Q: What chemical problem does this site on tubulin-specific chaperone A from Trebouxiaceae pose?

A: Its helices mix positive, negative and oily side chains, so a binder has to cover the nonpolar patches while accommodating charges of both signs. All structures and binding outcomes here are computed predictions, not measurements.

Q: The target is: MADQEIRQVKIKTGSVRRLAKELALYEKEREAEQAKVDRLKADGAEIHDLKHAENVLAEASMMIPDTRQRLQAALGDLKYLVAEVEDNPDVIASEEFAAAKAIIAEMEPLFQ

The starting minibinder, 79 residues long, is: SIRRIRRIITRIGKLKPQSSIEELKELISIVEELEEEAAAAAAKEEDEEIEIEIEDIRMKLGEVKARLQFRLKLLKSQQ

Backbone model:
Amino acid sequence: MADQEIRQVKIKTGSVRRLAKELALYEKEREAEQAKVDRLKADGAEIHDLKHAENVLAEASMMIPDTRQRLQAALGDLKYLVAEVEDNPDVIASEEFAAAKAIIAEMEPLFQ
Amino acid sequence: SIRRIRRIITRIGKLKPQSSIEELKELISIVEELEEEAAAAAAKEEDEEIEIEIEDIRMKLGEVKARLQFRLKLLKSQQ
Repeated sequence: MADQEIRQVKIKTGSVRRLAKELALYEKEREAEQAKVDRLKADGAEIHDLKHAENVLAEASMMIPDTRQRLQAALGDLKYLVAEVEDNPDVIASEEFAAAKAIIAEMEPLFQ
Repeated sequence: SIRRIRRIITRIGKLKPQSSIEELKELISIVEELEEEAAAAAAKEEDEEIEIEIEDIRMKLGEVKARLQFRLKLLKSQQ
């Protein structure tokens, strides 16, 4: 039973880590697309080019709250699992459990 | 099955921007079916490395669906 619990801790930790990485990438994308829109406005770009860039910016901007919501859900799932398994000495001794505690500590401030 | 799902994700990413409302609805339905397929595969997968790969695919499917849903919402707002 400890092996299955450690496996699930590892998988859910990976999910949180991946979503955190994706969130950071979308934040960078939004910044780049905002800068492009700002340049097009300053340059007096043709309306269809500006409209296209604004649509791309809007999509990038929407992905941030979507990914943040998914990260929050994945973090909640991981925290629930950690609480469920923390009375098992074999699990709490594992490297996987330590990694889960570390990512929880890193990510929790984003949602306080 | 993982390869097939990855190919479909790649094809959706290469679709031209002029997709219709009906095309977007169909693609969202396909992605939802793939989400169910991936969830069923993960639930019965015995190999840890493969289960991790399936979970990666499930996350990519979620991203693709969110982008399709946004494009659908945007297109509907233009009518």

Should I prioritize changing the binder's valine 64 to alanine?

A: Yes, predicted binding rises, and this becomes the best design so far. Neither side chain, on the binder's third helix, keeps steady contact with the target, and neighboring Glu63 loses its hydrogen bond to the target's Tyr26. The contacts don't explain the gain.

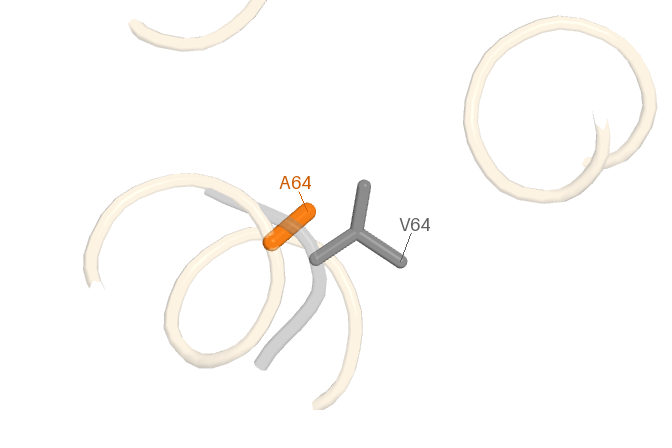
Valine 64 to alanine, with the old side chain gray and the new one orange; target residues, blue in close-ups, are too distant to appear here. These views use one predicted model apiece and draw its polar contacts as dashes; the discussion ignores those that don't recur across predictions.

Q: Good or bad for binding: glutamate 55 to tyrosine?

A: Bad, the prediction says, so Glu55 stays. This third-helix glutamate only grazes the target's Ile11, Ser15 and Arg18. Tyrosine rests against Ile11, and binder Glu63 regains its bond to target Tyr26, so the added contacts leave the decline unexplained.

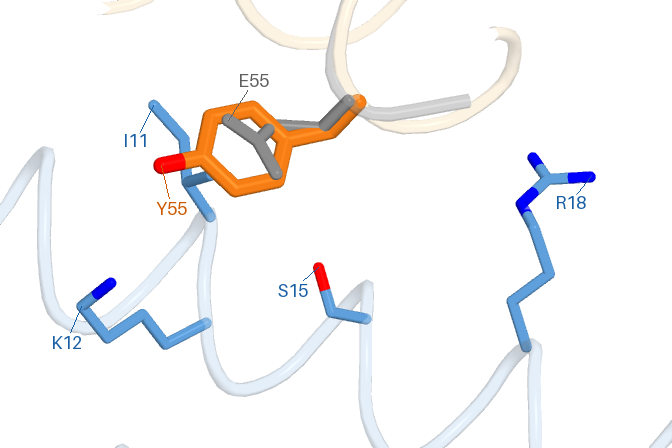
Glutamate 55 to tyrosine, with target Ile11, Lys12, Ser15 and Arg18.

Q: Does glutamate 51 to methionine damage binding?

A: It does; modelled binding suffers badly. On the third helix, Glu51 forms a salt bridge with the target's Arg7, hydrogen-bonds to its Gln8 and lies against its Ile11. Methionine keeps only the Ile11 contact, and the binder's Glu45 and Asp47 lose their backbone bonds to Arg7. The carboxylate probably anchors this whole region.

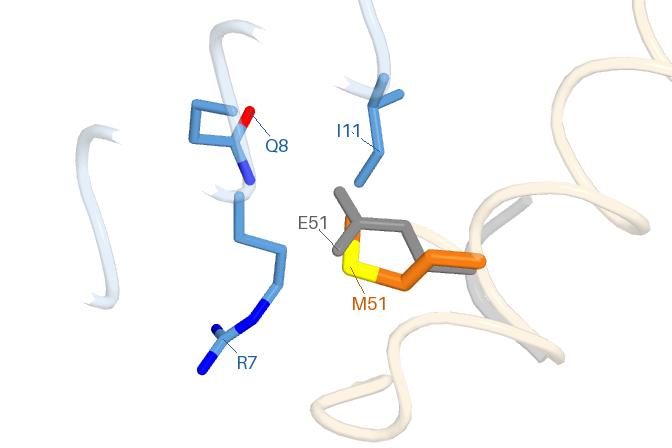
Glutamate 51 to methionine, with target Arg7, Gln8 and Ile11.

Q: Is serine 19 to proline a mutant to prioritize?

A: Not particularly; predicted binding is about unchanged, and serine stays. Proline restricts the backbone, but neither residue in this binder loop steadily touches the target.

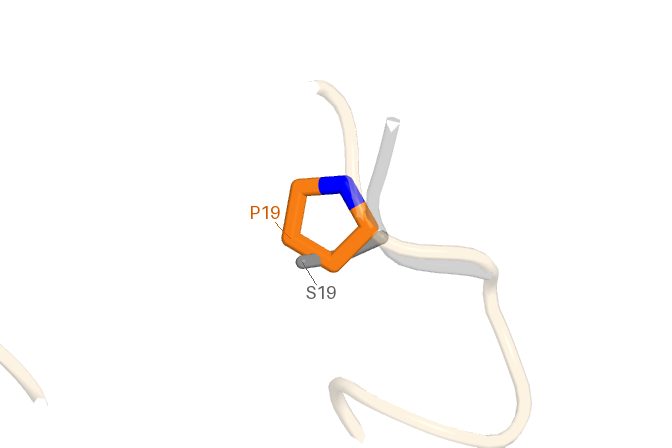
Serine 19 to proline, with no target residue near enough to draw.

Q: Is glutamate 45 to alanine good or bad?

A: Bad for computed binding. This loop residue hydrogen-bonds to the target's Arg7 through its backbone, and alanine does too, so the contacts offer no explanation. Losing negative charge near the arginine may be the cost.

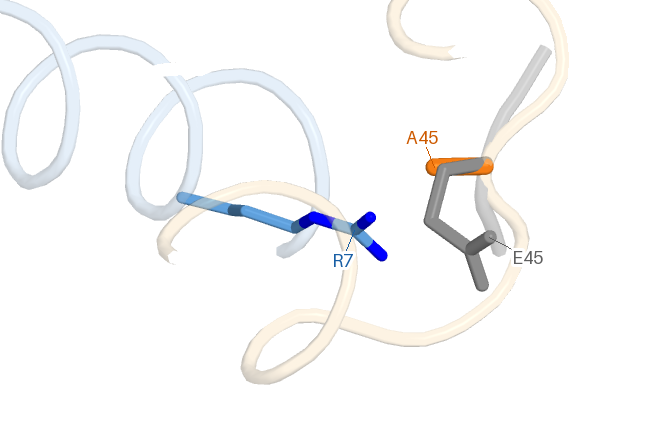
Glutamate 45 to alanine, with target Arg7.

Q: Assess whether phenylalanine 70 to arginine damages binding.

A: It does; predicted binding falls sharply. The third-helix ring lies across the target's Ala58, Glu59 and Met62, whereas the arginine mutant cannot be placed reliably on the target. A charged, flexible side chain is probably a poor cover for that largely nonpolar patch, even with a glutamate there.

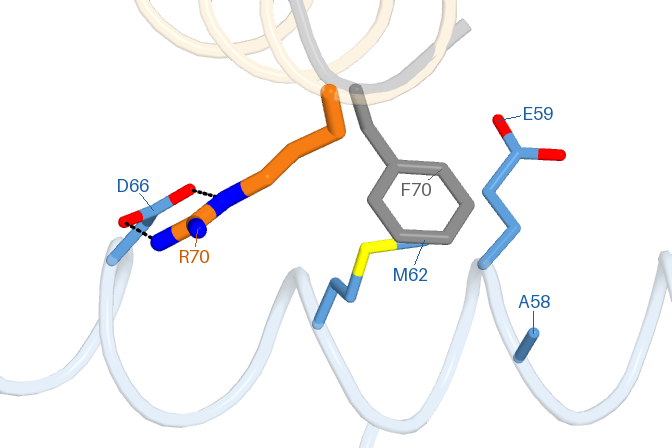
Phenylalanine 70 to arginine, with target Ala58, Glu59, Met62 and Asp66.

Q: Should I prioritize alanine 66 to leucine?

A: No, deprioritize it; expected binding falls. Both residues touch the target's Met63 and Asp66 from the third helix. With leucine, binder Arg71 loses its salt bridge to target Glu59, and the hydrogen bond to target Tyr26 passes from binder Arg67 to Glu63. The extra bulk may nudge the helix out of place.

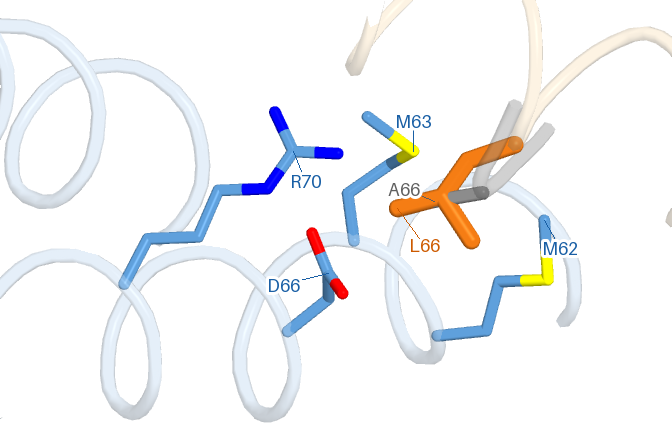
Alanine 66 to leucine, with target Met62, Met63, Asp66 and Arg70.

Q: Good or bad: glutamate 63 to glutamine?

A: Good; predicted binding improves, and this change joins Ala64 in the best design so far. Glu63, on the third helix, holds a negative charge near the target's Glu22. Glutamine still nestles against target Met63 and presumably relieves that repulsion. The binder's Pro17, Arg71 and Leu74 also settle against the target's His52, Glu59 and Asn55, respectively.

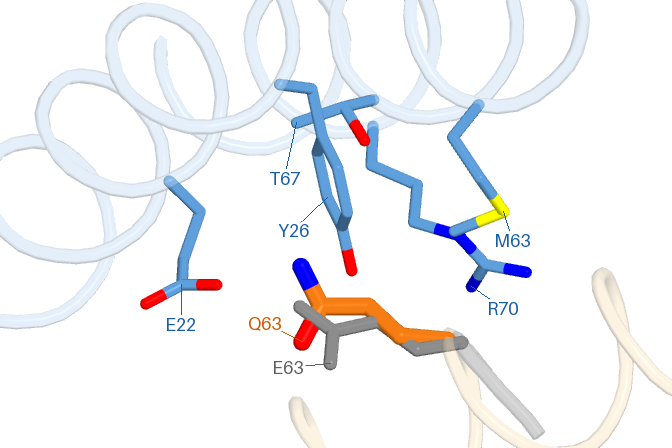
Glutamate 63 to glutamine, with target Glu22, Tyr26, Met63, Thr67 and Arg70.

Q: Does alanine 41 to arginine harm binding?

A: It doesn't; modelled binding is stable, though the change isn't adopted. Neither residue makes lasting contact with the target from this spot on the second helix.

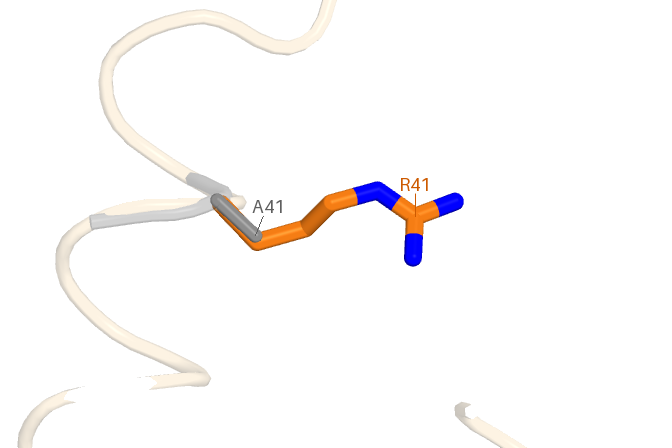
Alanine 41 to arginine, with no target residue close enough to show.

Q: Does glutamine 63 to asparagine deserve priority?

A: Not especially; predicted binding is much the same, so glutamine stays. The shorter amide keeps the contact with target Met63 and adds hydrogen bonds to target Tyr26 and Arg70. However, the binder's Arg67 and Gly62 lose their bonds to those same partners, which may cancel the benefit.

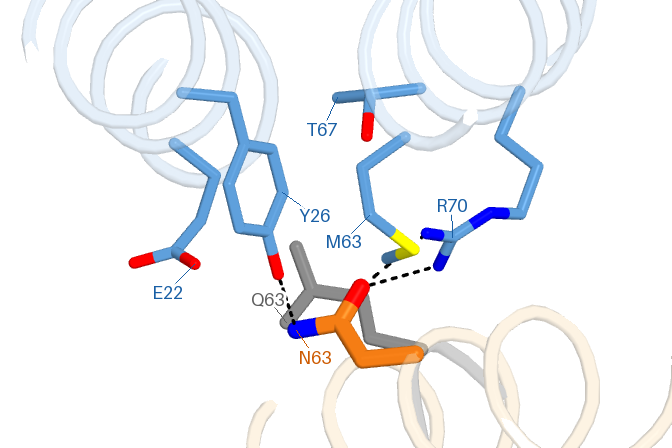
Glutamine 63 to asparagine, with target Glu22, Tyr26, Met63, Thr67 and Arg70.

Q: Good or bad together: aspartate 47 to glycine, arginine 67 to methionine and phenylalanine 70 to tryptophan?

A: Very bad, as modelled. Loop position 47 only brushes the target's Arg7 either way, but binder Glu45 and Glu46 lose their backbone bonds to it. On the third helix, Met67 still touches target Glu59 but lacks arginine's salt bridge to it and hydrogen bond to target Tyr26. Tryptophan covers the same residues as phenylalanine. The lost polar contacts may matter, but no single change can be blamed.

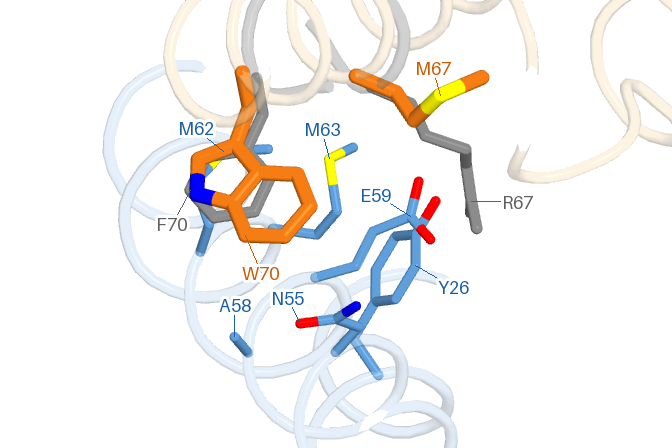
Phenylalanine 70 to tryptophan and arginine 67 to methionine, with target Tyr26, Ala58, Glu59 and Met62.

Q: Assess whether glutamate 51 to glutamine damages binding.

A: It does; computed binding suffers. Glutamine keeps the contact with the target's Ile11 but loses the links to its Arg7 and Gln8, although binder Glu48 picks up a salt bridge to Arg7. Since glutamine is nearly glutamate's shape, this and the methionine mutant suggest that the charge matters.

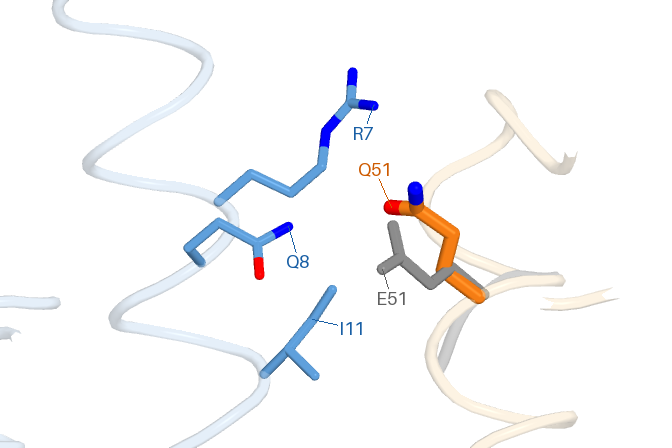
Glutamate 51 to glutamine, with target Arg7, Gln8 and Ile11.

Q: Should I prioritize combining glutamate 51 to serine, alanine 66 to tyrosine and phenylalanine 70 to valine?

A: No; predicted binding drops steeply. Serine offers the target's Arg7 a hydrogen bond in place of a salt bridge and loses its Gln8 and Ile11. Tyrosine presses on target Met63 and Asp66, which alanine now only skims. Valine reaches target Glu59 and Met62 but misses Ala58. Any of these third-helix changes could contribute.

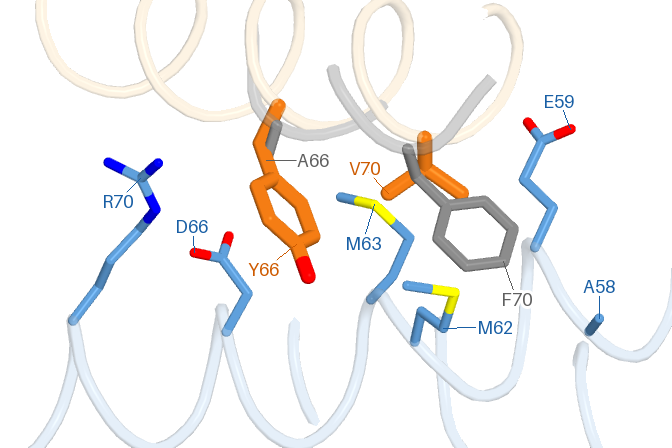
Alanine 66 to tyrosine and phenylalanine 70 to valine, with target Ala58, Glu59, Met62, Met63 and Asp66.

Q: Is glutamine 78 to histidine good or bad?

A: Neither, by the prediction, so glutamine stays. Near the end of the third helix, it hardly reaches the target's Asn55, and histidine has no steady partner, so there seems little to lose.

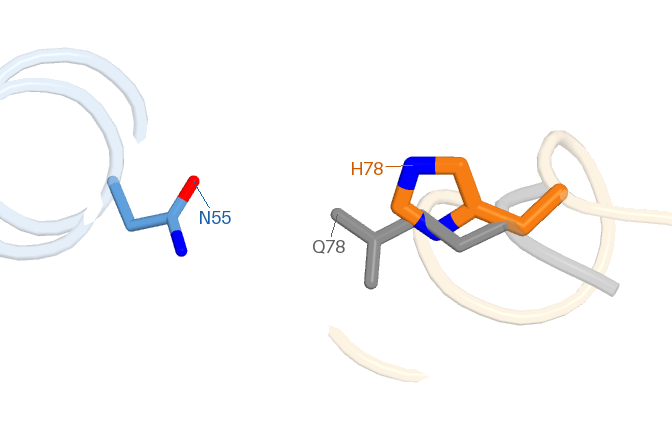
Glutamine 78 to histidine, with target Asn55.

Q: Does proline 17 to alanine hurt binding?

A: It doesn't; expected binding holds level, and proline stays. This loop proline leans on the target's His52, while alanine just grazes it, suggesting that the contact contributes little.

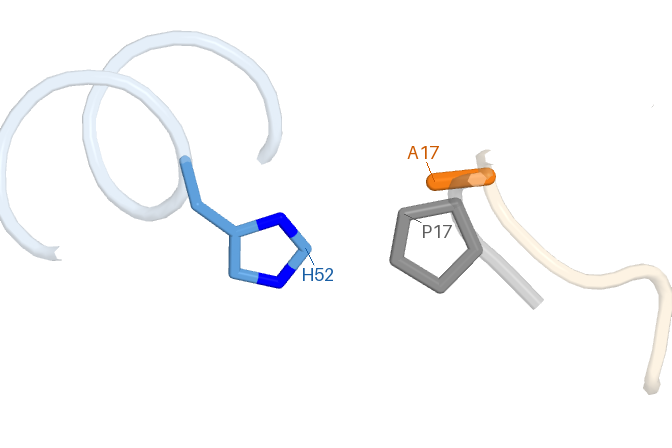
Proline 17 to alanine, with target His52.

Q: Is there reason to prioritize leucine 74 to glutamine?

A: No particular reason; modelled binding is about unchanged, and leucine stays. It sits against the target's Asn55 from the third helix, whereas glutamine only brushes target Ala58. This edge of the interface appears tolerant.

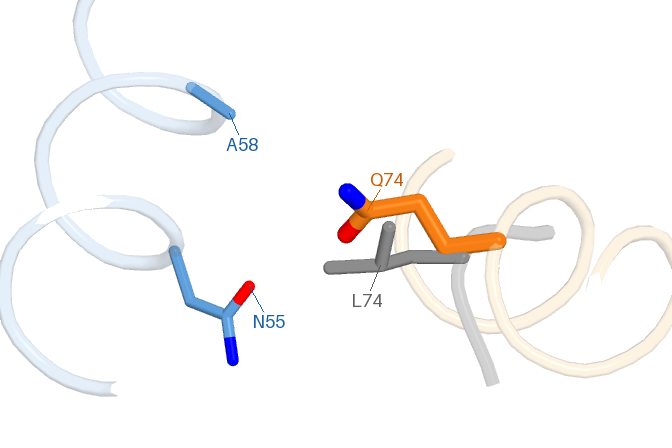
Leucine 74 to glutamine, with target Asn55 and Ala58.

Q: Good or bad for binding: glutamine 63 to arginine?

A: Bad, by a large predicted margin. Arginine keeps the contact with the target's Met63, lies against its Tyr26 and forms a salt bridge with its Glu22, but also approaches its positive Arg18. The binder's Arg67 and Arg71 lose their packing against target Glu59. Repulsion and bulk probably outweigh the new bridge: either charge at this position meets a like charge nearby.

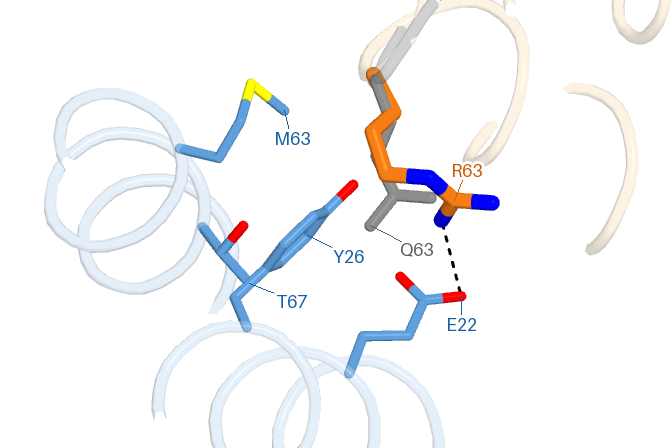
Glutamine 63 to arginine, with target Glu22, Tyr26, Met63 and Thr67.

Q: Assess whether glutamate 46 to aspartate damages binding.

A: It doesn't; computed binding is stable, and glutamate stays. Both loop residues bond to the target's Arg7 through the backbone and carry the same charge, so side-chain length probably matters little.

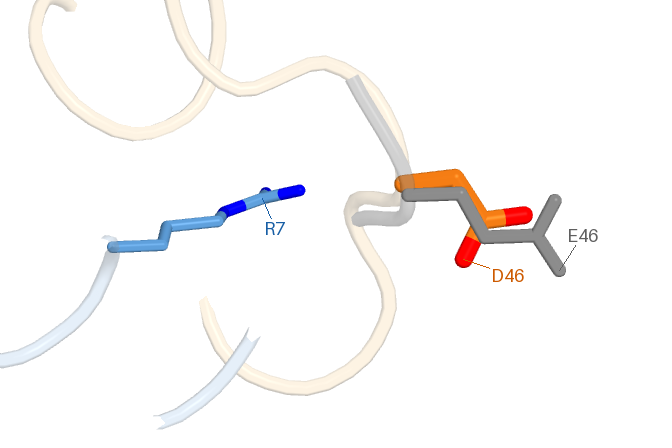
Glutamate 46 to aspartate, with target Arg7.

Q: Should I prioritize combining isoleucine 2 to leucine, leucine 15 to lysine and alanine 41 to arginine?

A: Yes, predicted binding rises, and all three enter the best design so far. Positions 2 and 41, on the first and second helices, have no steady target contact before or after. Neither does Leu15, in a loop, but lysine there forms a salt bridge with the target's Glu33 and rests on its Val56, despite its Lys36 nearby. Binder Pro17 and Arg67 let go of target His52 and Tyr26, respectively. Lysine is a plausible source of the gain, as Arg41 alone makes little difference, but no mutant isolates it.

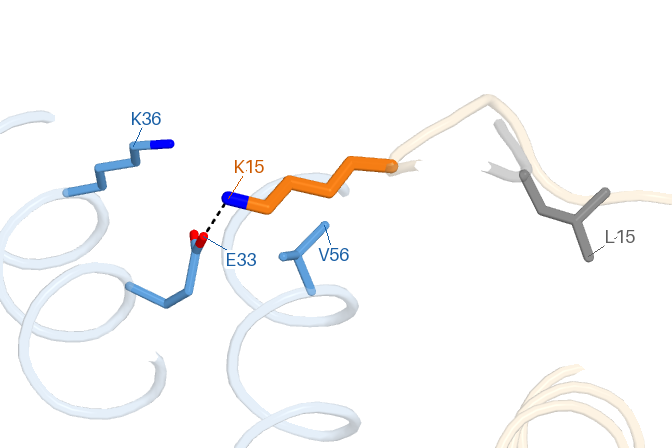
Leucine 15 to lysine, with the old binder laid onto the new pose, beside target Glu33, Lys36 and Val56.

Q: Which design is best overall?

A: That last mutant, which is predicted to bind far better than the start and has a confidently modelled interface. It carries Leu2, Lys15, Arg41, Gln63 and Ala64, and its sequence is: SLRRIRRIITRIGKKKPQSSIEELKELISIVEELEEEAAARAAKEEDEEIEIEIEDIRMKLGQAKARLQFRLKLLKSQQ

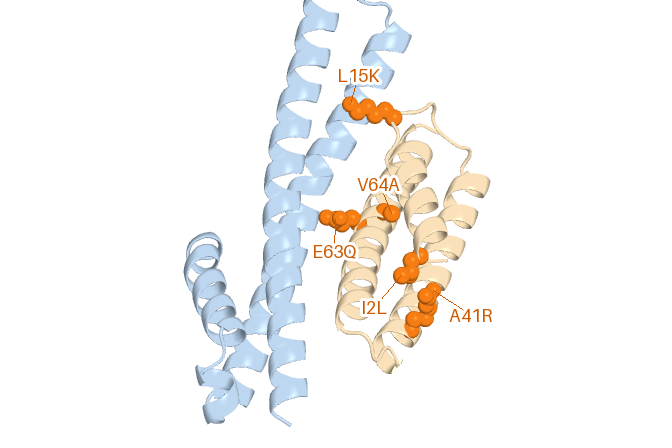
The whole final complex, with the target pale blue, the binder pale orange and side chains that differ from the start as orange spheres.

Q: What does this target want from a binder?

A: The predictions favor a long helix that is acidic at one end and basic at the other. At the acidic end, binder Glu51 pairs with target Arg7, supported by the loop backbone at Glu45 and Glu46. Binder Glu48 and Asp56 pair with target Lys10 and Arg18, though no mutant tests them. At the basic end, binder Phe70 covers the patch around target Met62, while binder Arg67 and Arg71 meet target Glu59.

Between these ends, the predictions favor a neutral amide at binder position 63, a small residue at 66 and, for unclear reasons, alanine at 64. A lysine at 15 may add a foothold on target Glu33. They disfavor removing the binder's acids at 45 or 51, a charge at 63, tyrosine at 55, bulk at 66 and arginine at 70. Extra contacts alone don't ensure better predicted binding, so each side chain has to be judged against all its neighbors.